# Fitting a nanobody to a helical site on a gag domain

This site posed a mixed chemical problem: a binder had to cover exposed aromatic and aliphatic side chains while accommodating the charged and polar groups among them. The target was a retrotransposon gag domain-containing protein from *Austropuccinia psidii* MF-1.

Target sequence: MDIQNESLSSEKEALKQLPEPSSWPKFSRTGEYDHMELIDYIYGLFIYVPSISDYWITARLNKAFKGHASIWYTKMKQIHGRRNWPWWKSEIIKEDSKGTWI

Starting nanobody: QVQLVESGGRLVQTGGSLRLSCAASGDTFNIEFMGWFRQAPGKEREFVAAIDVDRGKTYYADSVAGRFTISRDNAKNTVALQMNSLKPEDTAIYYCAALEGDENTPIKVYWGQGTQVTVSS

Predicted structure:
Amino acid sequence: MDIQNESLSSEKEALKQLPEPSSWPKFSRTGEYDHMELIDYIYGLFIYVPSISDYWITARLNKAFKGHASIWYTKMKQIHGRRNWPWWKSEIIKEDSKGTWI
Amino acid sequence: QVQLVESGGRLVQTGGSLRLSCAASGDTFNIEFMGWFRQAPGKEREFVAAIDVDRGKTYYADSVAGRFTISRDNAKNTVALQMNSLKPEDTAIYYCAALEGDENTPIKVYWGQGTQVTVSS
């Protein structure tokens, strides 16, 4: 019996090719790692493994924040629910322009 | 609904130069990145270069940095890859790629058909 696992196979291949989410650089509003470097890192994941699903990345996006930025992320997820990466990119840029991250 | 057509691949000598071009057509409004990947016989497709269409920021694989240059003409929806100091290891099928997304649409990637680059020693 041949098992067609195209969706599962794509996820499995993506996991082999990506850095573990726990090892992703973590953004905070006070570090040297700025919001545009965060945005570039996440886009790098999509560029490196184009077959990875958007929601696989964004479901784990909490792993890319720490400190006050993590508090902001948690609040935004609670308010807006599940959102894709382009939405998060837009909100990250918007929040950095305000300088609050809360 | 995006179509990508590559051109410019051919046989060149080691140390030579070559310019690849890729034209995007269709619903190109939400393209966020365009770039190039390559696949040599018996190897997995690998990233070569990309450009962020909004900021113009460029990205390069370590193996091509300093030798290859990606550029884009937004008015024509065309990206080009200038390839200098070519080596036999650059021999591959080069694929254009476009990365689409907006706040309502998850990231999606479109691929061209590929153009063959062969670098002889």

Every structure and binding outcome here was computed, and none was measured. Numbering is sequential along each chain and follows no antibody scheme. Target residues are always labelled as such, and all others belong to the nanobody. Each variant was made from the best design so far, called the baseline, and compared with it.

## CDR1 and the exposed helix

F33G removed a ring that rested against target Y43 and I47. In summary, this was predicted to be a neutral change. Glycine only grazed target Y43. In CDR2, D54 gained a salt bridge to target K89, Y59 bonded to the backbone of target D40, and K57 lost its bridge to that aspartate. The gains may have offset the losses.

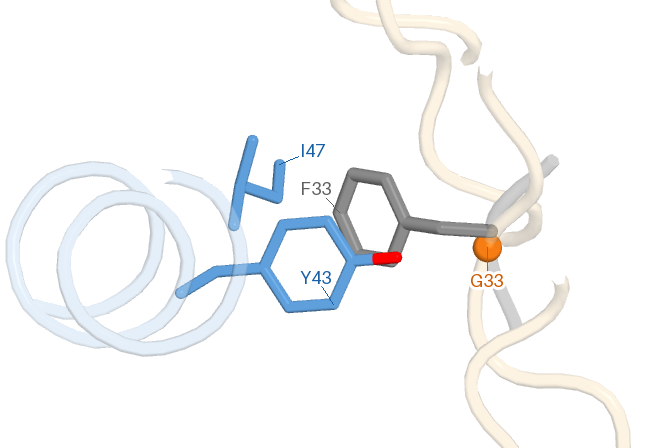
F33G beside target Y43 and I47, with the old side chain gray, the new residue orange and target residues blue. Dashes in these pictures mark polar contacts in a single prediction; only those that persist from model to model count as bonds in the text.

F33I replaced the same ring with a branched aliphatic side chain. According to the structural model, it greatly increased binding, and it became the baseline. Isoleucine still touched target Y43 and I47, so the contacts alone did not explain the gain. It may have fitted more comfortably than phenylalanine while covering surface that glycine left bare.

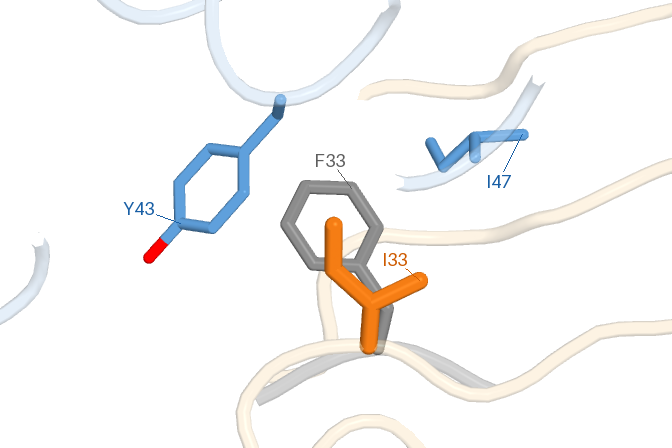
F33I beside target Y43 and I47.

## CDR3, CDR2 and the target's aspartates

D102T changed a CDR3 residue that made a backbone hydrogen bond with target N84. Predicted binding seemed weaker than the baseline's. The bond survived, leaving no obvious explanation in the contacts.

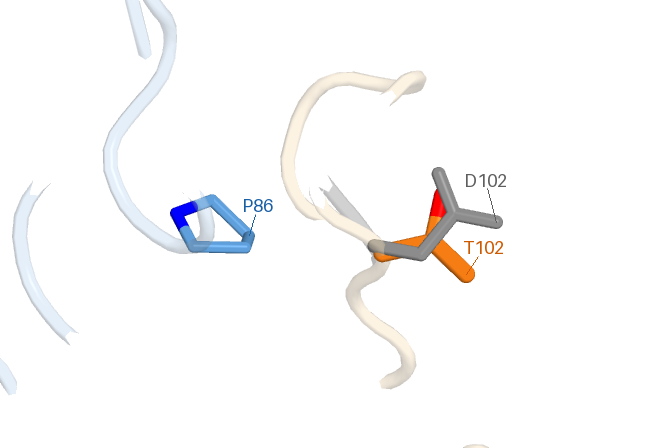
D102T with target P86.

R55Y replaced a CDR2 arginine that lay against target M36 and formed a salt bridge with target D40. The variant's modelled affinity was seemingly far lower. It could not be placed reliably on the target, plausibly because tyrosine could not supply the charge pairing.

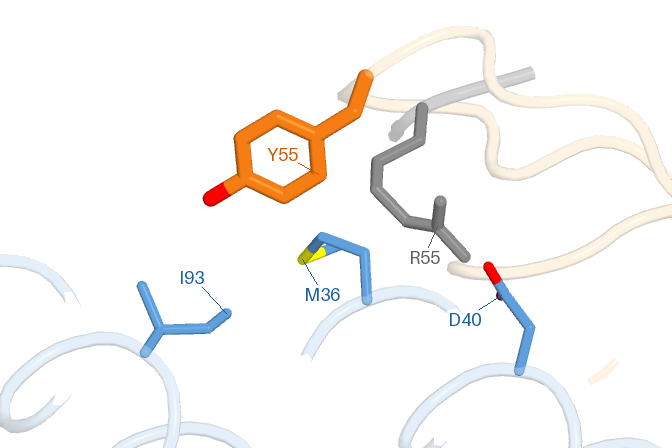
R55Y with target M36, D40 and I93.

I107P altered a CDR3 residue that nestled among target F46, D54, W85 and P86 and made a backbone hydrogen bond to target D54. The prediction amounted to a major setback. No dependable binding arrangement emerged. Proline lacks an amide hydrogen and restricts the backbone, so it may have disrupted both the bond and the loop's shape.

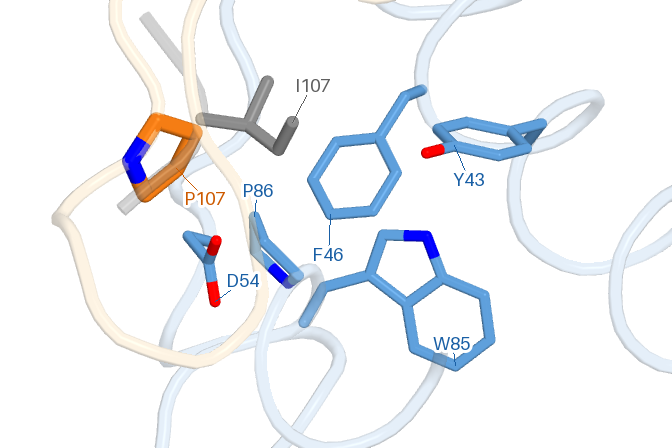
I107P laid onto the earlier design's pose, with target Y43, F46, D54, W85 and P86.

R55L+P106L replaced both the arginine contacting target M36 and D40 and a proline resting on target D54. According to the model, the pair sharply decreased binding. The complex was too uncertain to read contacts from. Losing the arginine's charge would fit the R55Y result, but the two mutations were not separated.

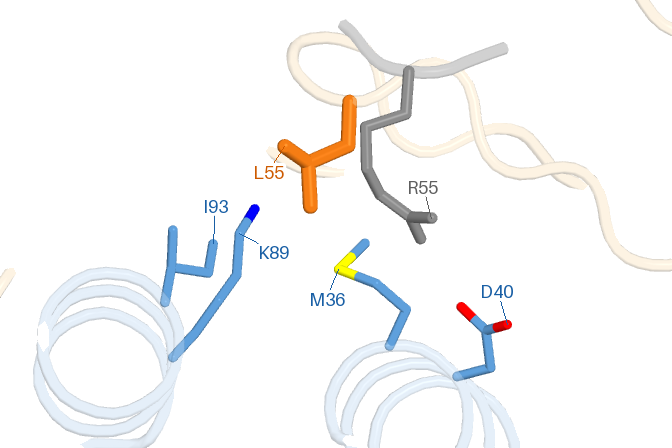
R55L, from the double mutant, with target M36, D40, K89 and I93.

I107T put a smaller, polar residue where isoleucine met target F46, D54, W85 and P86. Computed binding strength seemed far below the baseline's. Threonine touched and hydrogen-bonded to target D54 but gave up the three hydrophobic partners. E103 and P106 also lost contacts, suggesting that the isoleucine helped seat the whole loop.

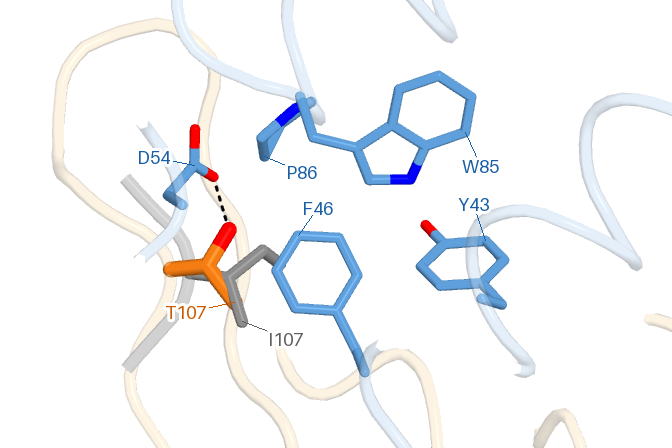
I107T with target Y43, F46, D54, W85 and P86.

I107L offered the same cluster an isomer of isoleucine. Predicted affinity was seemingly about the same, and I107 stayed. Leucine kept the backbone bond to target D54 and touched target Y43, F46, W85 and P86, while P106 gained contact with target N84. Similar size and hydrophobicity were apparently enough.

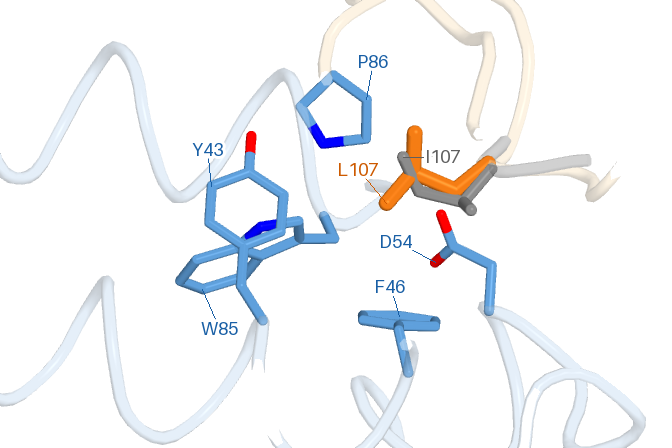
I107L with target Y43, F46, D54, W85 and P86.

I107Y brought an aromatic ring to that cluster. The computed verdict was a large setback. Tyrosine touched target F46, W85 and P86 and hydrogen-bonded to target Y43, but its backbone bond to target D54 disappeared, as did P106's contact there. The larger ring probably displaced the loop.

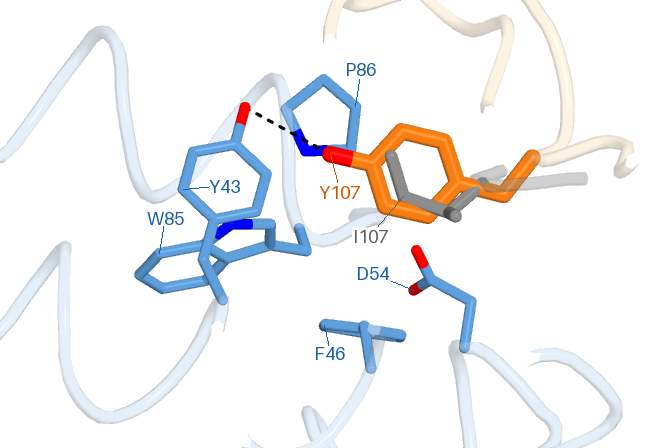
I107Y with target Y43, F46, D54, W85 and P86.

K57P replaced a CDR2 lysine that leaned against target D40. In the model, binding fell steeply. No trustworthy placement was found. Proline removed a positive charge beside an acid and may also have distorted the backbone.

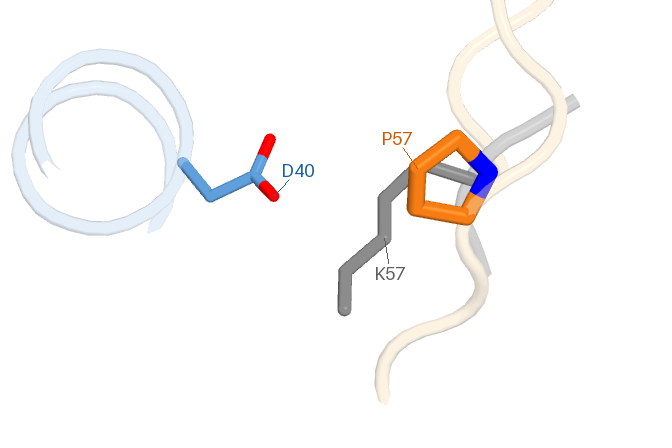
K57P beside target D40.

E32D+K57Y shortened a CDR1 glutamate that hydrogen-bonded to target Y43 and exchanged the lysine beside target D40 for tyrosine. Expected binding looked much weaker than the baseline's. The nanobody had no well-defined position. Loss of the positive charge was again a candidate cause, although either mutation could have contributed.

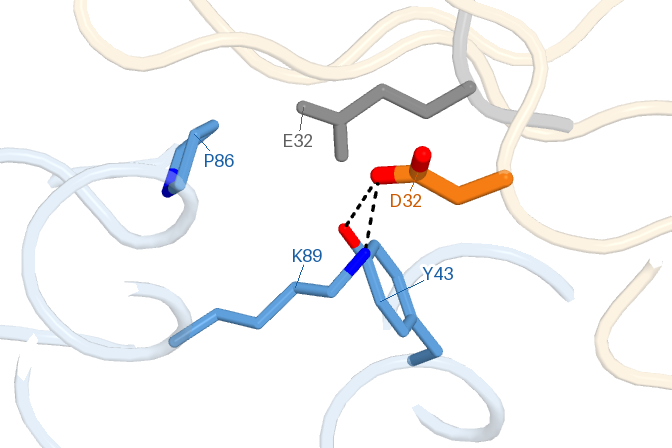
E32D, from the double mutant, with target Y43, P86 and K89.

K57D reversed the charge of the residue touching target D40. Its affinity was predicted to be far lower. The binding geometry was again uncertain. Repulsion between the aspartates seemed likely, and all three replacements of K57 so far had removed its positive charge.

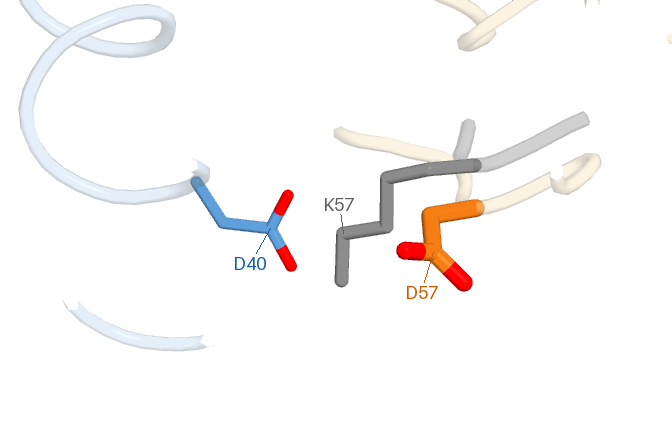
K57D beside target D40.

## Along the loops and their edges

D102K reversed the charge at the position backbone-bonded to target N84. In summary, it was a large predicted setback. That bond persisted, but P106 lost contact with target D54. Since threonine had also fared worse with the bond intact, aspartate may have supported the loop's shape or local charge balance.

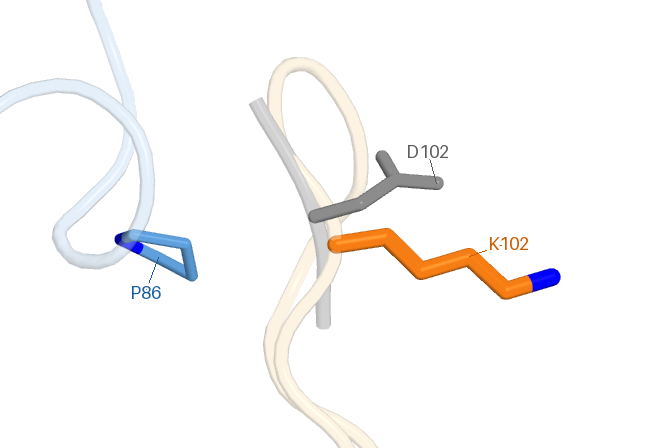
D102K with target P86.

P106E replaced the proline lying against target D54. According to the structural model, it strongly decreased binding. Glutamate formed a salt bridge with target R82 but also sat close to the like charge of target D54. That repulsion, perhaps with lost loop rigidity, apparently outweighed the new bridge.

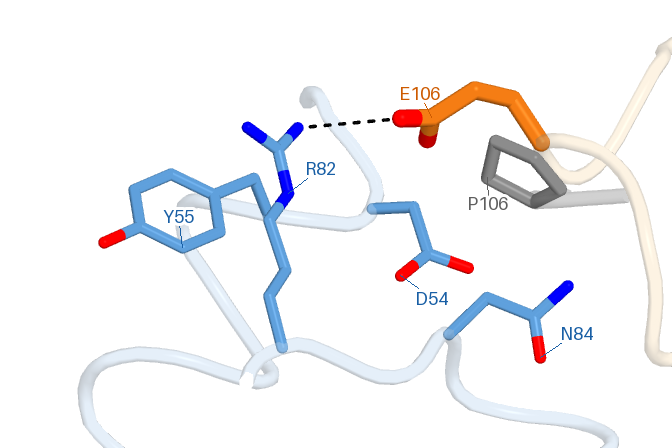
P106E with target D54, Y55, R82 and N84.

V53W enlarged a CDR2 residue that had no consistent contact with the target. Predicted binding seemed level with the baseline, so valine stayed. Tryptophan found no lasting partner either, suggesting that the extra bulk lay outside the interface.

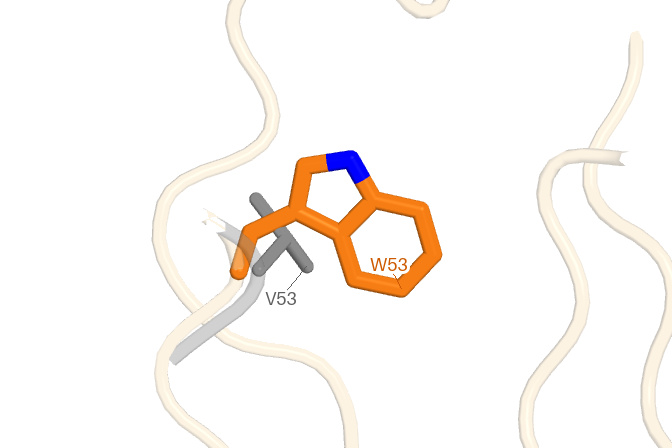
V53W, with no target residue close enough to be drawn.

E103F replaced a glutamate that touched target W87 and S90, hydrogen-bonded to that serine and made a backbone bond with target N84. Modelled affinity was seemingly lower. Phenylalanine retained only the contact with target W87, which probably could not make up for the missing hydrogen bonds.

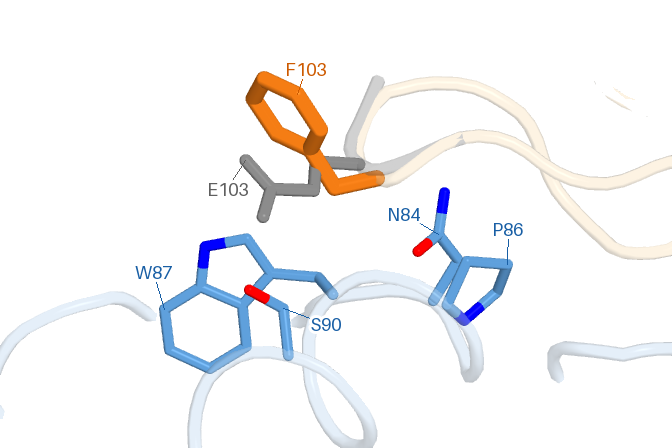
E103F with target N84, P86, W87 and S90.

## The target surface from D40 to P50

E32H changed the glutamate hydrogen-bonded to target Y43. The predicted result was a large improvement, and the mutation joined F33I in the baseline. Histidine kept a hydrogen bond to target Y43 and also settled against that ring and target P86. This packing likely outweighed the costs: D52 came close to the like-charged target D40, E103 lost packing against target S90, and T105 lost its backbone bond to target N84.

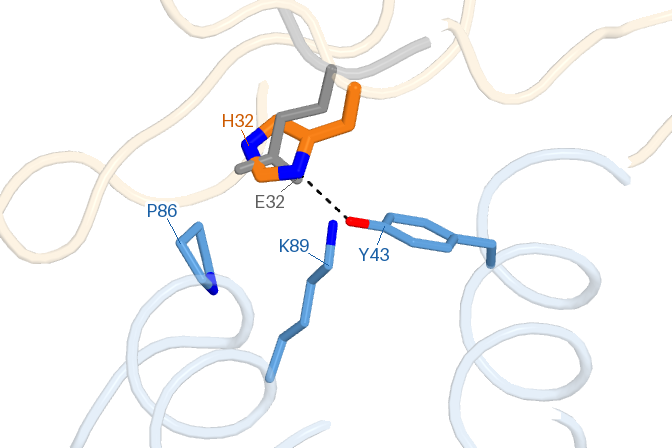
E32H with target Y43, P86 and K89.

K57R+V109W changed the lysine against target D40 and a CDR3 valine touching target P50. According to the model, the pair increased binding, and both were carried forward. Arginine formed a salt bridge with target D40. Tryptophan spread across target F46, I47 and P50 and hydrogen-bonded to the backbone of target F46, while L99 gained contact with target Y43. Both mutations looked chemically useful, but neither was tested alone.

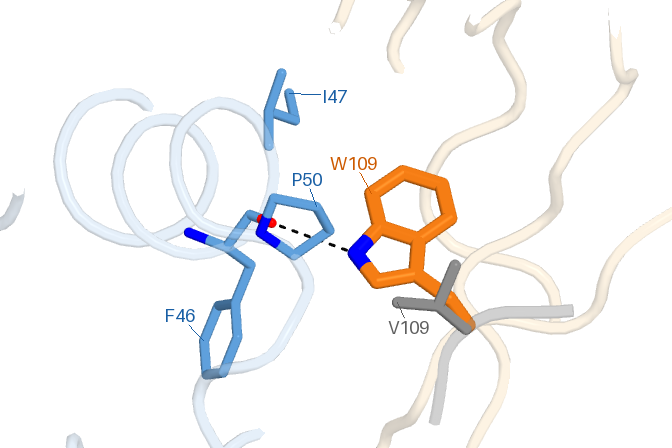
V109W, from the double mutant, with target F46, I47 and P50.

H32T+G101E replaced the histidine engaging target Y43 and P86, along with a CDR3 glycine that just brushed target P86. Predicted binding seemed far weaker than the baseline's. Threonine scarcely reached target Y43 and K89. E101 took over the histidine's partners and added a salt bridge to target K89, and E103 and T105 gained contacts. However, Y60, L99 and P106 lost theirs with target Y48, F46 and D54, respectively. Removing the histidine, crowding the glycine position, or both may have shifted the wider interface.

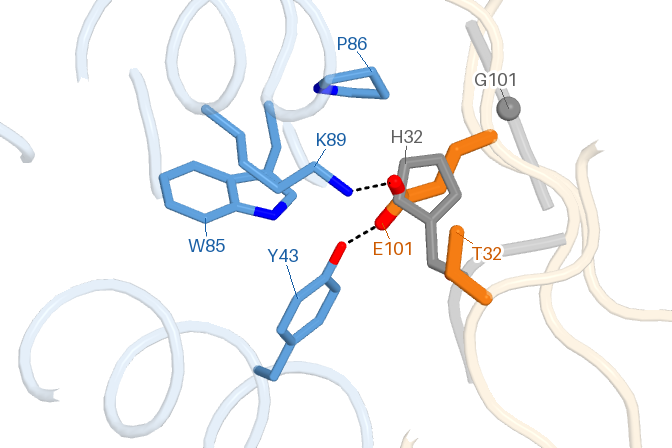
H32T+G101E with target Y43, W85, P86 and K89.

## The whole interface

The best design was E32H+F33I+K57R+V109W. It was predicted to bind far better than the starting nanobody, with a confidently modelled interface.

Final nanobody: QVQLVESGGRLVQTGGSLRLSCAASGDTFNIHIMGWFRQAPGKEREFVAAIDVDRGRTYYADSVAGRFTISRDNAKNTVALQMNSLKPEDTAIYYCAALEGDENTPIKWYWGQGTQVTVSS

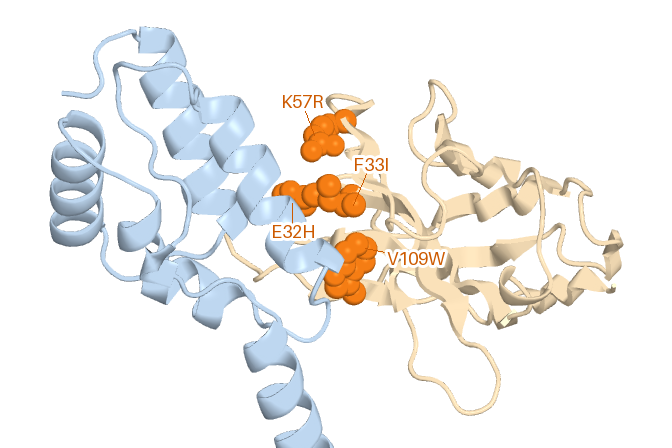
The final complex, with the target pale blue, the binder pale orange and side chains that differ from the start as orange spheres.

The predictions favored a closely fitted hydrophobic center: isoleucine at 33 against target Y43 and I47, and isoleucine or leucine at 107 against target F46, W85 and P86, with the backbone bond to target D54 intact. Framework residues F37, F47 and W111 extended this surface, though they were never varied. At 32, the preference was for histidine, which combined hydrogen bonding with packing. Near target D40, it was for positive side chains at 55 and 57, with R57 and W109 supported only as a pair.

The predictions also favored keeping D102, E103 and P106 in CDR3. They disfavored losing the positive charges near target D40, placing acids at 57 or 106, and putting proline, a small polar residue or a bulky ring at 107. A new salt bridge was no guarantee of better predicted binding when it came with repulsion or lost packing.